# Minibinder variants against Peroxiredoxin-like 2A

The target is Peroxiredoxin-like 2A from Chlamydomonadales, possibly one domain of it.

Target sequence: MGANRGLPAISSLANAVLKTADGAEIVASTLWQSQPLAVLILRRPGCVLCRDEAQRLWTLKPQFDQLGVGLVCVIHEWIPREVTAFTAGFWPGPLYHDTSKAFYAALNGGTPLRGSIWGLLNPLGATWQRIRAASRRVAEHNLVGDGFTMGGAMVLRRGGGGGAGGGGDGEEGGSGGRGSGGSGGGVAWMHVESDIGLVAYPEAVLAAAREVVEAEKAEAAKGGKE

Starting binder: DEEIEIPVLSFQEGLDRLAEIVDEEEVEEVTIVITADENYKDDGDPLSRVEATVDDIDELRFWINFLRNNPFDPLEQIRLSARLRVRRRQ

Predicted structure:
């Protein structure tokens, strides 16, 4: 049994290397170093369901800006033509190549979740209901790329300085995904796309981001009577 | 009504055969039983199987044409067969 189960440890993500469109490498933790971060973890950029998910989440960008929360997307397979179409029509925001699938693995206990083709083989199944609904909003899409490395979404706490508390030894040995309780970052919330198209509602991602910001304010109020 | 059987074919060939039937303008109604099998061998049992009965021609056309219009490597291991009952207008 042990400690709380659920959210992955931030150590599973912090040192992951992401690539930009220009091929530059960044360490993932830089993305939440000075601000909380919402991450869309996309199955593939050409998918009708993924395009719909991305554009609907992006409509909330102004609210993420008001909260001071970054909003980014990662993909595991970088196909230039598909990336160009995706960023032009659906996700004009930051997009990174997660070459090691670190975010995907973190969603599923260390190994990316694989989706099933069998939902696509039943014309009346829930997957096709979701595809038809998305197709009314997304005219251009395709089946290019690996659509079965399942994605999701995460909200990460601000990680502004790491080990300042000196709680370095012993304390972080518990199972479960809780980061430090103070200001050392951590995954605050996640959603796993457990079946193709079962994506987080955009408002759920925003609500999780708002909770992180409110928790930061509460901690600042307790610690800073100034 | 016309009854049509599509023998076990590769998934793409099966979709092509279905499209030939259901995209005819005079086809008004269809009832189809689709069987899809993974890891099909000559005479072995598949590891996974889906059987679906579809009687909405617009949903069937959408499904067929969506999958036909896009290359999709994972379907290469899937075989398709079907039985259809088709009613044509005049």
């Amino acid at each position: 049994m042990g400690a709380n189960r659920g959210l992955p440890a931030i150590s599973s993500l912090a040192n992951a290397v992401l690539k930009t469109a220009d091929g530059a490498e960044i360490v993932a933790s830089t993305l939440w170093q000075s601000q909380p971060l919402a991450v869309l973890i996309l199955r593939r950029p050409g998918c009708v369901l993924c395009r719909d998910e991305a554009q609907r989440l992006w409509t909330l960008k102004p609210q993420f800006d008001q909260l001071g929360v970054g909003l980014v997307c990662v993909i595991h397979e970088w196909i230039p033509r598909e990336v160009t179409a995706f960023t032009a029509g659906f996700w004009p925001g930051p997009l990174y190549h997660d070459t090691s699938k670190a975010f995907y693995a973190a969603l599923n206990g260390g190994t990316p979740l694989r989706g099933s083709i069998w939902g696509l083989l039943n014309p009346l199944g829930a997957t096709w209901q979701r595809i038809r609904a998305a197709s009314r909003r997304v005219a251009e899409h395709n089946l290019v790329g690996d659509g079965f490395t399942m994605g999701g979404a995460m909200v990460l706490r601000r990680g502004g300085g790491g080990g300042a508390g000196g709680g370095g030894d012993g304390e972080e040995g518990g199972s479960g995904g809780r980061g430090s309780g103070g200001s050392g970052g951590g995954v605050a919330w996640m959603h796993v796309e457990s079946d193709i198209g079962l994506v987080a509602y955009p408002e759920a991602v925003l609500a999780a981001a708002r909770e992180v910001v409110e928790a930061e304010k509460a901690e600042a109020a307790k610690g800073g009577k100034e | 009504d016309e009854e049509i059987e599509i023998p076990v074919l590769s998934f793409q060939e099966g979709l092509d055969r279905l499209a030939e039937i259901v995209d005819e303008e005079e086809v008004e109604e269809v009832t189809i039983v689709i069987t899809a099998d993974e890891n099909y061998k000559d005479d072995g049992d598949p590891l996974s199987r889906v059987e679906a009965t579809v009687d909405d021609i617009d949903e069937l056309r959408f499904w067929i044409n969506f999958l036909r219009n896009n290359p999709f490597d994972p379907l290469e291991q899937i075989r398709l067969s079907a039985r259809l009952r088709v009613r044509r207008r005049q």

Every structure and binding outcome described here was predicted by computation, and none was measured.

## Variant 1

The binder's valine 50 went to phenylalanine, phenylalanine 62 and tryptophan 63 to leucine, and phenylalanine 72 to tryptophan. Computed binding went down sharply, and no reliable pose emerged. In the parent sequence, Trp63 had hydrogen-bonded to the backbone of target Leu120 and rested against target Leu121, Pro123 and Trp128. A leucine side chain cannot donate that bond, a plausible cost, although all four edits altered interface residues.

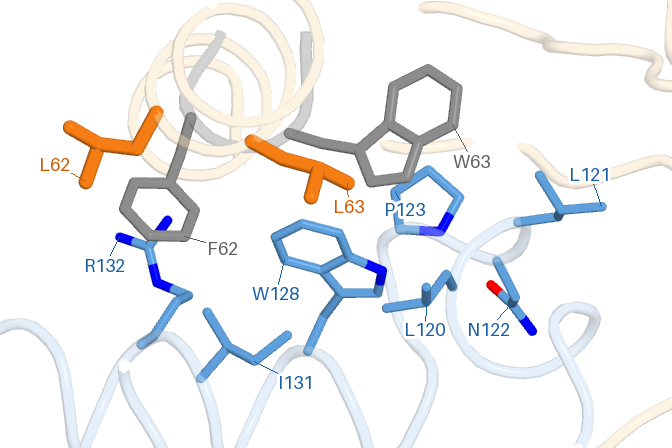
Tryptophan 63 and phenylalanine 62 to leucine, overlaid on the parent pose near target Leu120 and Trp128, with old side chains gray, new ones orange and target residues blue. These views use one predicted model apiece and draw its polar contacts as dashes; the text counts only contacts that most of the models share.

## Variant 2

Changing valine 22 to leucine and aspartate 37 to tyrosine was predicted to strengthen binding greatly. Asp37 had only grazed target Trp118, and neither new residue touched the target consistently. Elsewhere, binder Leu60 gained target Pro123, while binder Glu38 and Val50 lost some packing. These contacts did not explain the gain. This variant became the parent sequence.

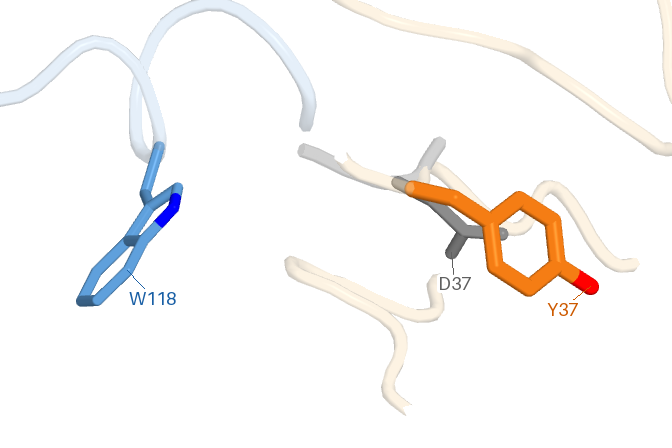
Aspartate 37 to tyrosine, shown with target Trp118.

## Variant 3

This variant changed glutamate 59 to isoleucine, leucine 60 to phenylalanine, phenylalanine 66 to lysine and asparagine 70 to glutamate. It was expected to be a much weaker binder and could not be placed with confidence. Glu59 had formed a salt bridge with target Arg132, and Phe66 had covered target Trp128, Ile131, His141 and Leu143. Removing the bridge and bringing charges to a largely nonpolar patch may both have hurt.

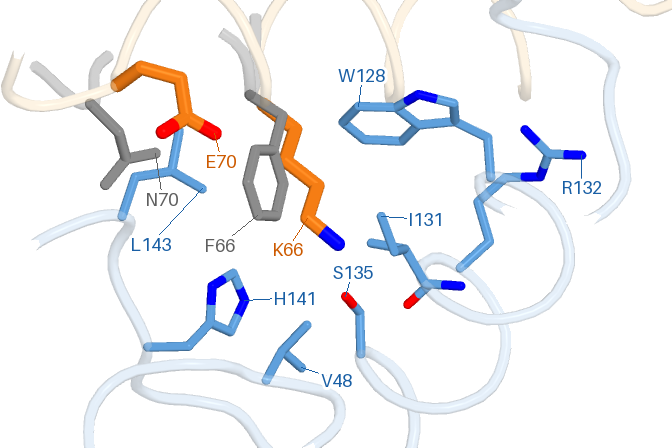
Phenylalanine 66 to lysine and asparagine 70 to glutamate, overlaid on the parent pose near target Trp128 and Leu143.

## Variant 4

Lysine 41 to glutamate, serine 48 to threonine, glutamate 59 to leucine and phenylalanine 62 to leucine were together predicted to be strongly deleterious. Leu59 still met target Arg132 but could not form the salt bridge. Phe62 had spanned target Trp128, Ile131, Arg132 and Ser135, of which leucine kept only Trp128. The whole pose also shifted, making the cause hard to assign.

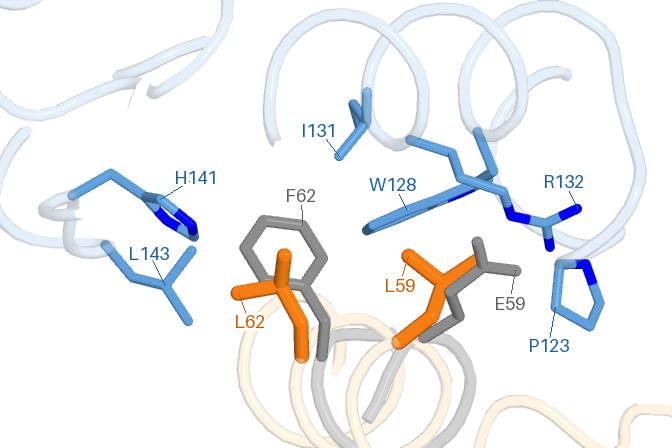
Phenylalanine 62 and glutamate 59 to leucine near target Trp128 and Arg132, with the parent overlaid on the new pose.

## Variant 5

With aspartate 23 to glutamate, threonine 35 to serine, asparagine 65 to aspartate and phenylalanine 72 to isoleucine, computed binding went down steeply. Of these, only loop position 72 contacted the target. Its ring had reached target Leu120, Leu143 and Phe148, whereas isoleucine reached just Leu143. Lost hydrophobic coverage seemed the likeliest cause.

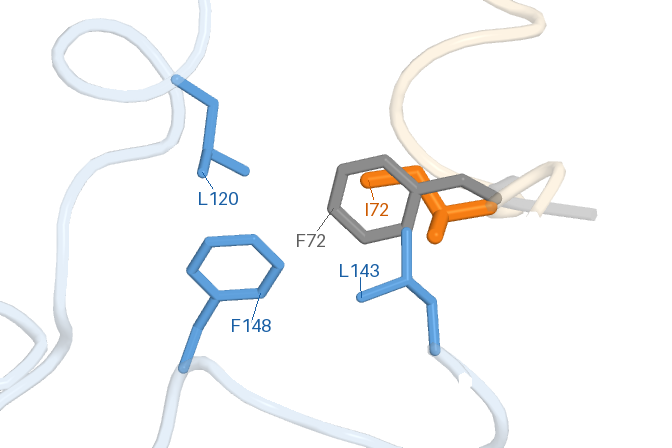
Phenylalanine 72 to isoleucine, with target Leu120, Leu143 and Phe148.

## Variant 6

Glutamate 25 went to tyrosine, isoleucine 34 to serine, valine 50 to leucine and asparagine 70 to glutamine. Computed binding went up. On the binder's strands, position 50 switched from target Asn122 to Trp118, and position 34 from target Pro123 to Leu121. Binder Ala36 also gained target Trp118, so better nonpolar packing around that indole may have helped. Gln70 kept the contact with target Leu143, and Tyr25 made no lasting contact. All four edits were carried forward into the parent sequence.

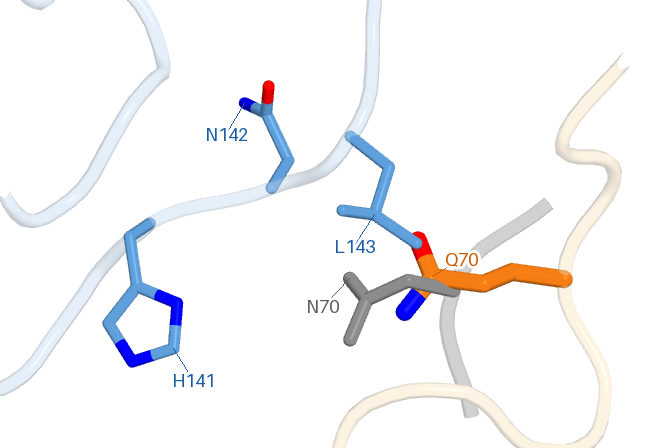
Asparagine 70 to glutamine, with target His141, Asn142 and Leu143.

## Variant 7

Serine 48 to isoleucine, phenylalanine 62 to serine, proline 74 to valine and isoleucine 78 to leucine were predicted to weaken binding severely. The pose became uncertain. Serine was probably too small and polar to replace Phe62 against the target helix bearing Trp128. Binder Pro74 and Ile78 had both touched target Ile117, so that packing may have suffered too.

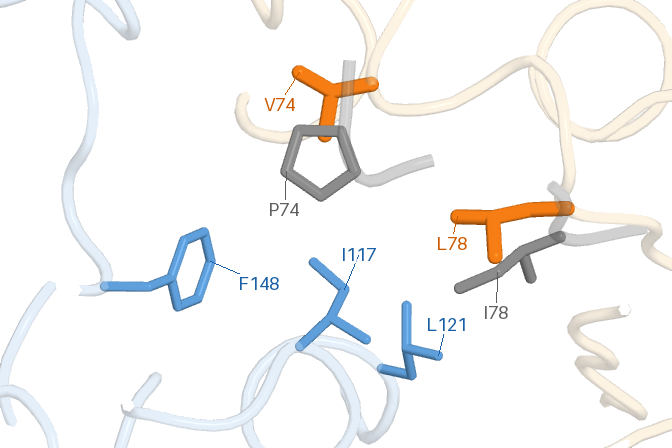
Isoleucine 78 to leucine and proline 74 to valine, overlaid on the parent pose near target Ile117, Leu121 and Phe148.

## Variant 8

The edits were serine 34 to methionine, threonine 35 to tryptophan, phenylalanine 66 to asparagine and phenylalanine 72 to valine. The result was expected to be a far weaker binder. Phe66 had touched target Val48, Trp128, Ile131, His141 and Leu143, of which asparagine retained only Trp128. Val72 kept only target Leu143, while Met34 preserved the contact with target Leu121. Losing both rings probably left much of the hydrophobic surface uncovered.

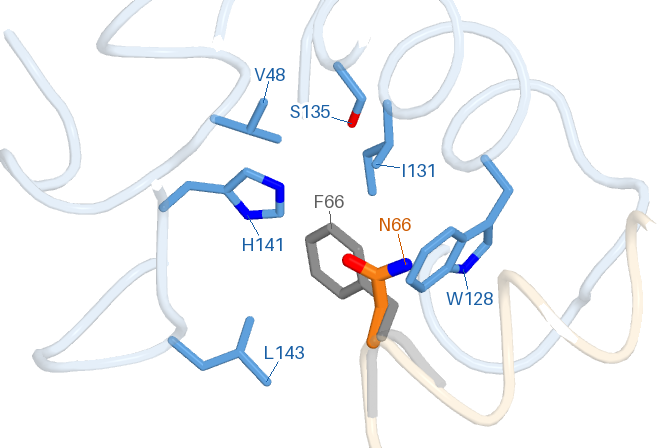
Phenylalanine 66 to asparagine, with target Val48, Trp128, Ile131, His141 and Leu143.

## Variant 9

Phenylalanine 62 to tyrosine, paired with phenylalanine 72 to leucine, was predicted to be highly deleterious. Tyr62 lost target Ile131 and Ser135, and Leu72 lost target Ile117, Leu120 and Phe148. Like isoleucine and valine before it, leucine at 72 held only target Leu143, suggesting that hydrophobicity without a ring's reach was insufficient. The tyrosine hydroxyl may have added its own cost.

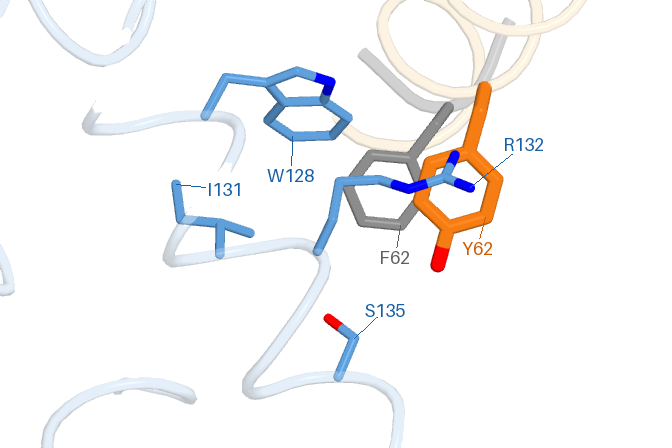
Phenylalanine 62 to tyrosine, with target Trp128, Ile131, Arg132 and Ser135.

## Variant 10

When alanine 36 went to phenylalanine and phenylalanine 66 to tryptophan, computed binding went down substantially. Position 36 still lay against target Trp118. Trp66 gained target Leu120 but gave up target Val48 and Leu143, and the backbone hydrogen bond between binder Asp58 and target Arg132 disappeared. Either larger side chain may have disturbed an already close fit.

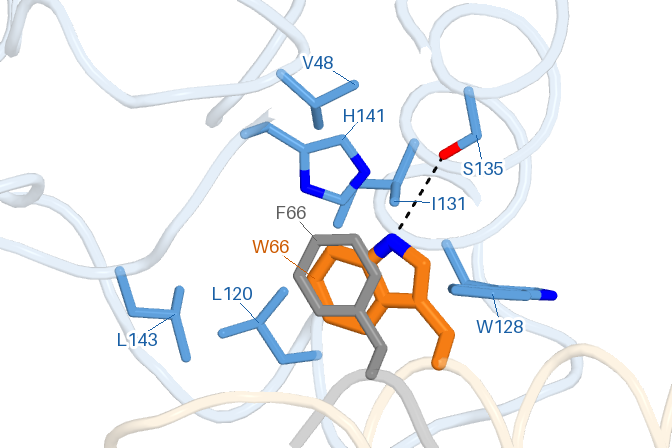
Phenylalanine 66 to tryptophan, with target Val48, Leu120, Trp128 and Leu143.

## Variant 11

Leucine 50 to asparagine and phenylalanine 72 to tryptophan were predicted to weaken binding. Trp72 lost target Ile117 but kept the ring's other partners and added a hydrogen bond to the backbone of target Leu143. That retained coverage may explain why the drop was milder than in variants with an aliphatic residue there. Asn50 still touched target Trp118, though a polar amide probably suited it less than leucine.

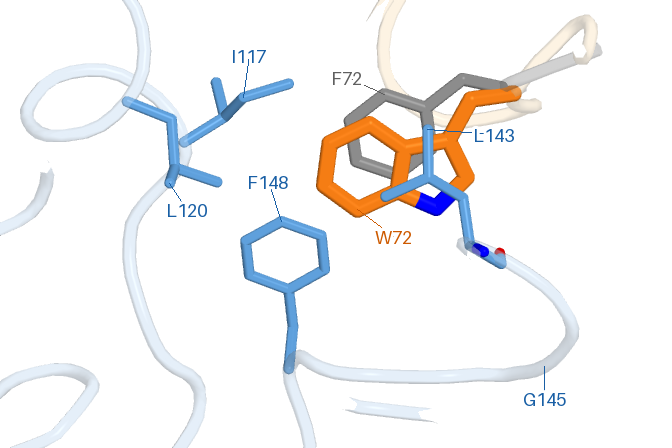
Phenylalanine 72 to tryptophan, with target Ile117, Leu120, Leu143 and Phe148.

## Variant 12

Carrying phenylalanine 11 to asparagine and arginine 49 to histidine, this variant was expected to be a much weaker binder. It had no dependable pose. Arg49 had merely brushed target Trp118, whereas Phe11 had reached from the binder's first helix to target Leu121. Losing that nonpolar contact was a reasonable suspect, although the edits were not separated.

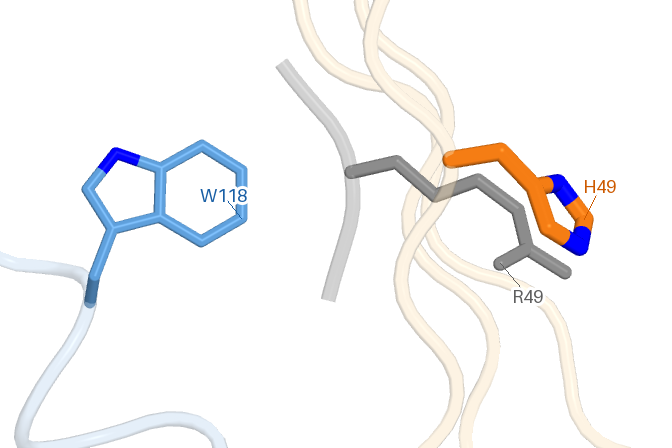
Arginine 49 to histidine, overlaid on the parent pose near target Trp118.

## Variant 13

Arginine 49 went to isoleucine, phenylalanine 62 to threonine, phenylalanine 66 to glutamate and phenylalanine 72 to tyrosine. Computed binding went far down, leaving the binder's placement unresolved. The three phenylalanines had covered a surface including target Trp128, Ile131, Leu143 and Phe148. Each was replaced by something more polar, and burying glutamate's charge was probably especially costly.

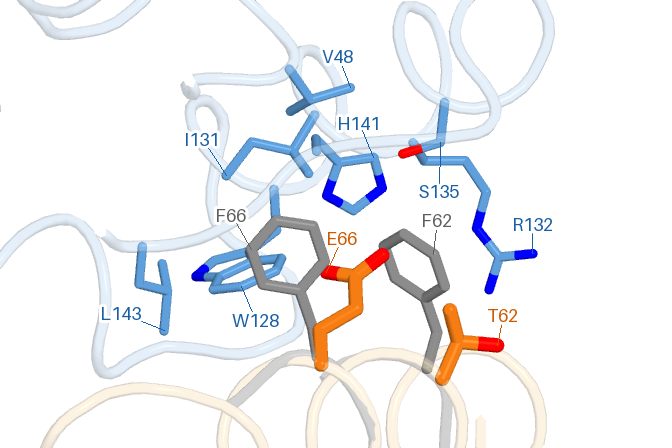
Phenylalanine 66 to glutamate and phenylalanine 62 to threonine, overlaid on the parent pose near target Trp128 and Ile131.

## Variant 14

The combination of phenylalanine 62 to leucine and glutamine 70 to serine was predicted to be roughly neutral. Leu62 kept target Trp128 and Arg132 while losing target Ile131 and Ser135. Position 70 traded packing against target Leu143 for a hydrogen bond to its backbone. Either leucine was tolerated or serine compensated, so Leu62 need not have caused the losses in variants 1 and 4. The parent sequence stayed unchanged.

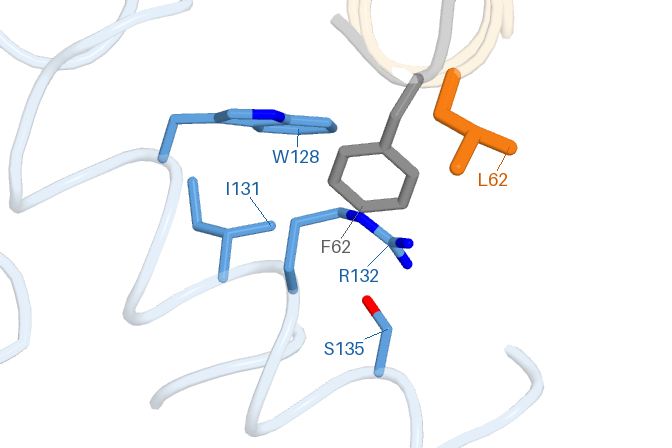
Phenylalanine 62 to leucine, with target Trp128, Ile131, Arg132 and Ser135.

## Variant 15

Aspartate 23 to glutamate, aspartate 43 to proline, glutamine 70 to asparagine and phenylalanine 72 to asparagine were predicted to weaken binding greatly. The first two positions had no stable target contacts, and Asn70 still met target Leu143. Asn72, however, only skimmed target Leu143 and Gly145, again pointing to the missing ring as the probable cause.

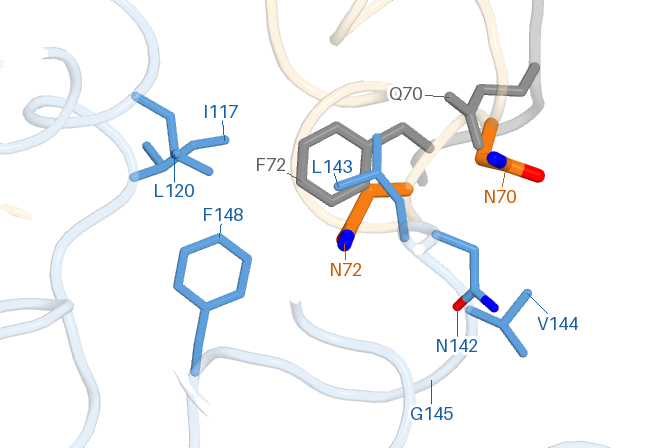
Phenylalanine 72 and glutamine 70 to asparagine, with target Leu143, Gly145 and Phe148.

## Variant 16

Isoleucine 32 went to valine, aspartate 58 to asparagine, leucine 60 to aspartate and glutamine 70 to asparagine. The set was predicted to be severely deleterious and yielded no trustworthy pose. Leu60 had rested on target Pro123, which binder Ile32 also touched lightly. A carboxylate beside that nonpolar ring was plausibly more disruptive than the other, more conservative edits.

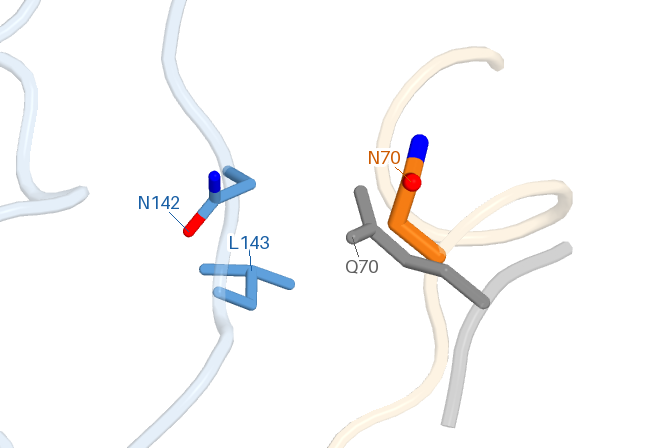
Glutamine 70 to asparagine, overlaid on the parent pose near target Asn142 and Leu143.

## What the predictions favored

Variant 6 was the best overall and was expected to be a much stronger binder than the start. It carried Leu22 and Tyr37 from variant 2, plus Tyr25, Ser34, Leu50 and Gln70.

Final binder: DEEIEIPVLSFQEGLDRLAEILDEYEVEEVTIVSTAYENYKDDGDPLSRLEATVDDIDELRFWINFLRNQPFDPLEQIRLSARLRVRRRQ

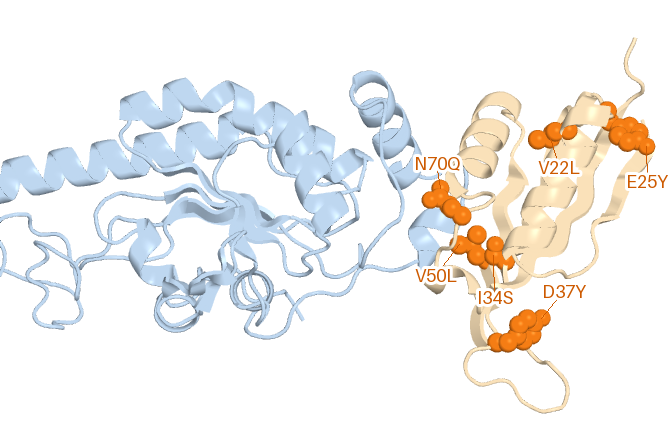
The final complex, with the target pale blue, the binder pale orange and side chains that differ from the start as orange spheres.

The predictions favored broad hydrophobic coverage, although edits always came in groups, so preferences at single positions remained inferences. The binder's second helix did best with Trp63 hydrogen-bonding to the backbone of target Leu120, and with Phe62 and Phe66 against target Trp128 and Ile131. Position 62 also accepted leucine alongside Ser70. In the following loop, phenylalanine was preferred at 72, where it spanned target Ile117, Leu120, Leu143 and Phe148.

Around this core, the favored design placed nonpolar Phe11, Leu50 and Leu60 against target Leu121, Trp118 and Pro123, respectively, and acidic Glu59 beside target Arg132. The predictions argued against polar or charged replacements at the hydrophobic positions, against smaller side chains at 72, and against assuming that extra bulk at 36, 66 or 72 would improve the fit.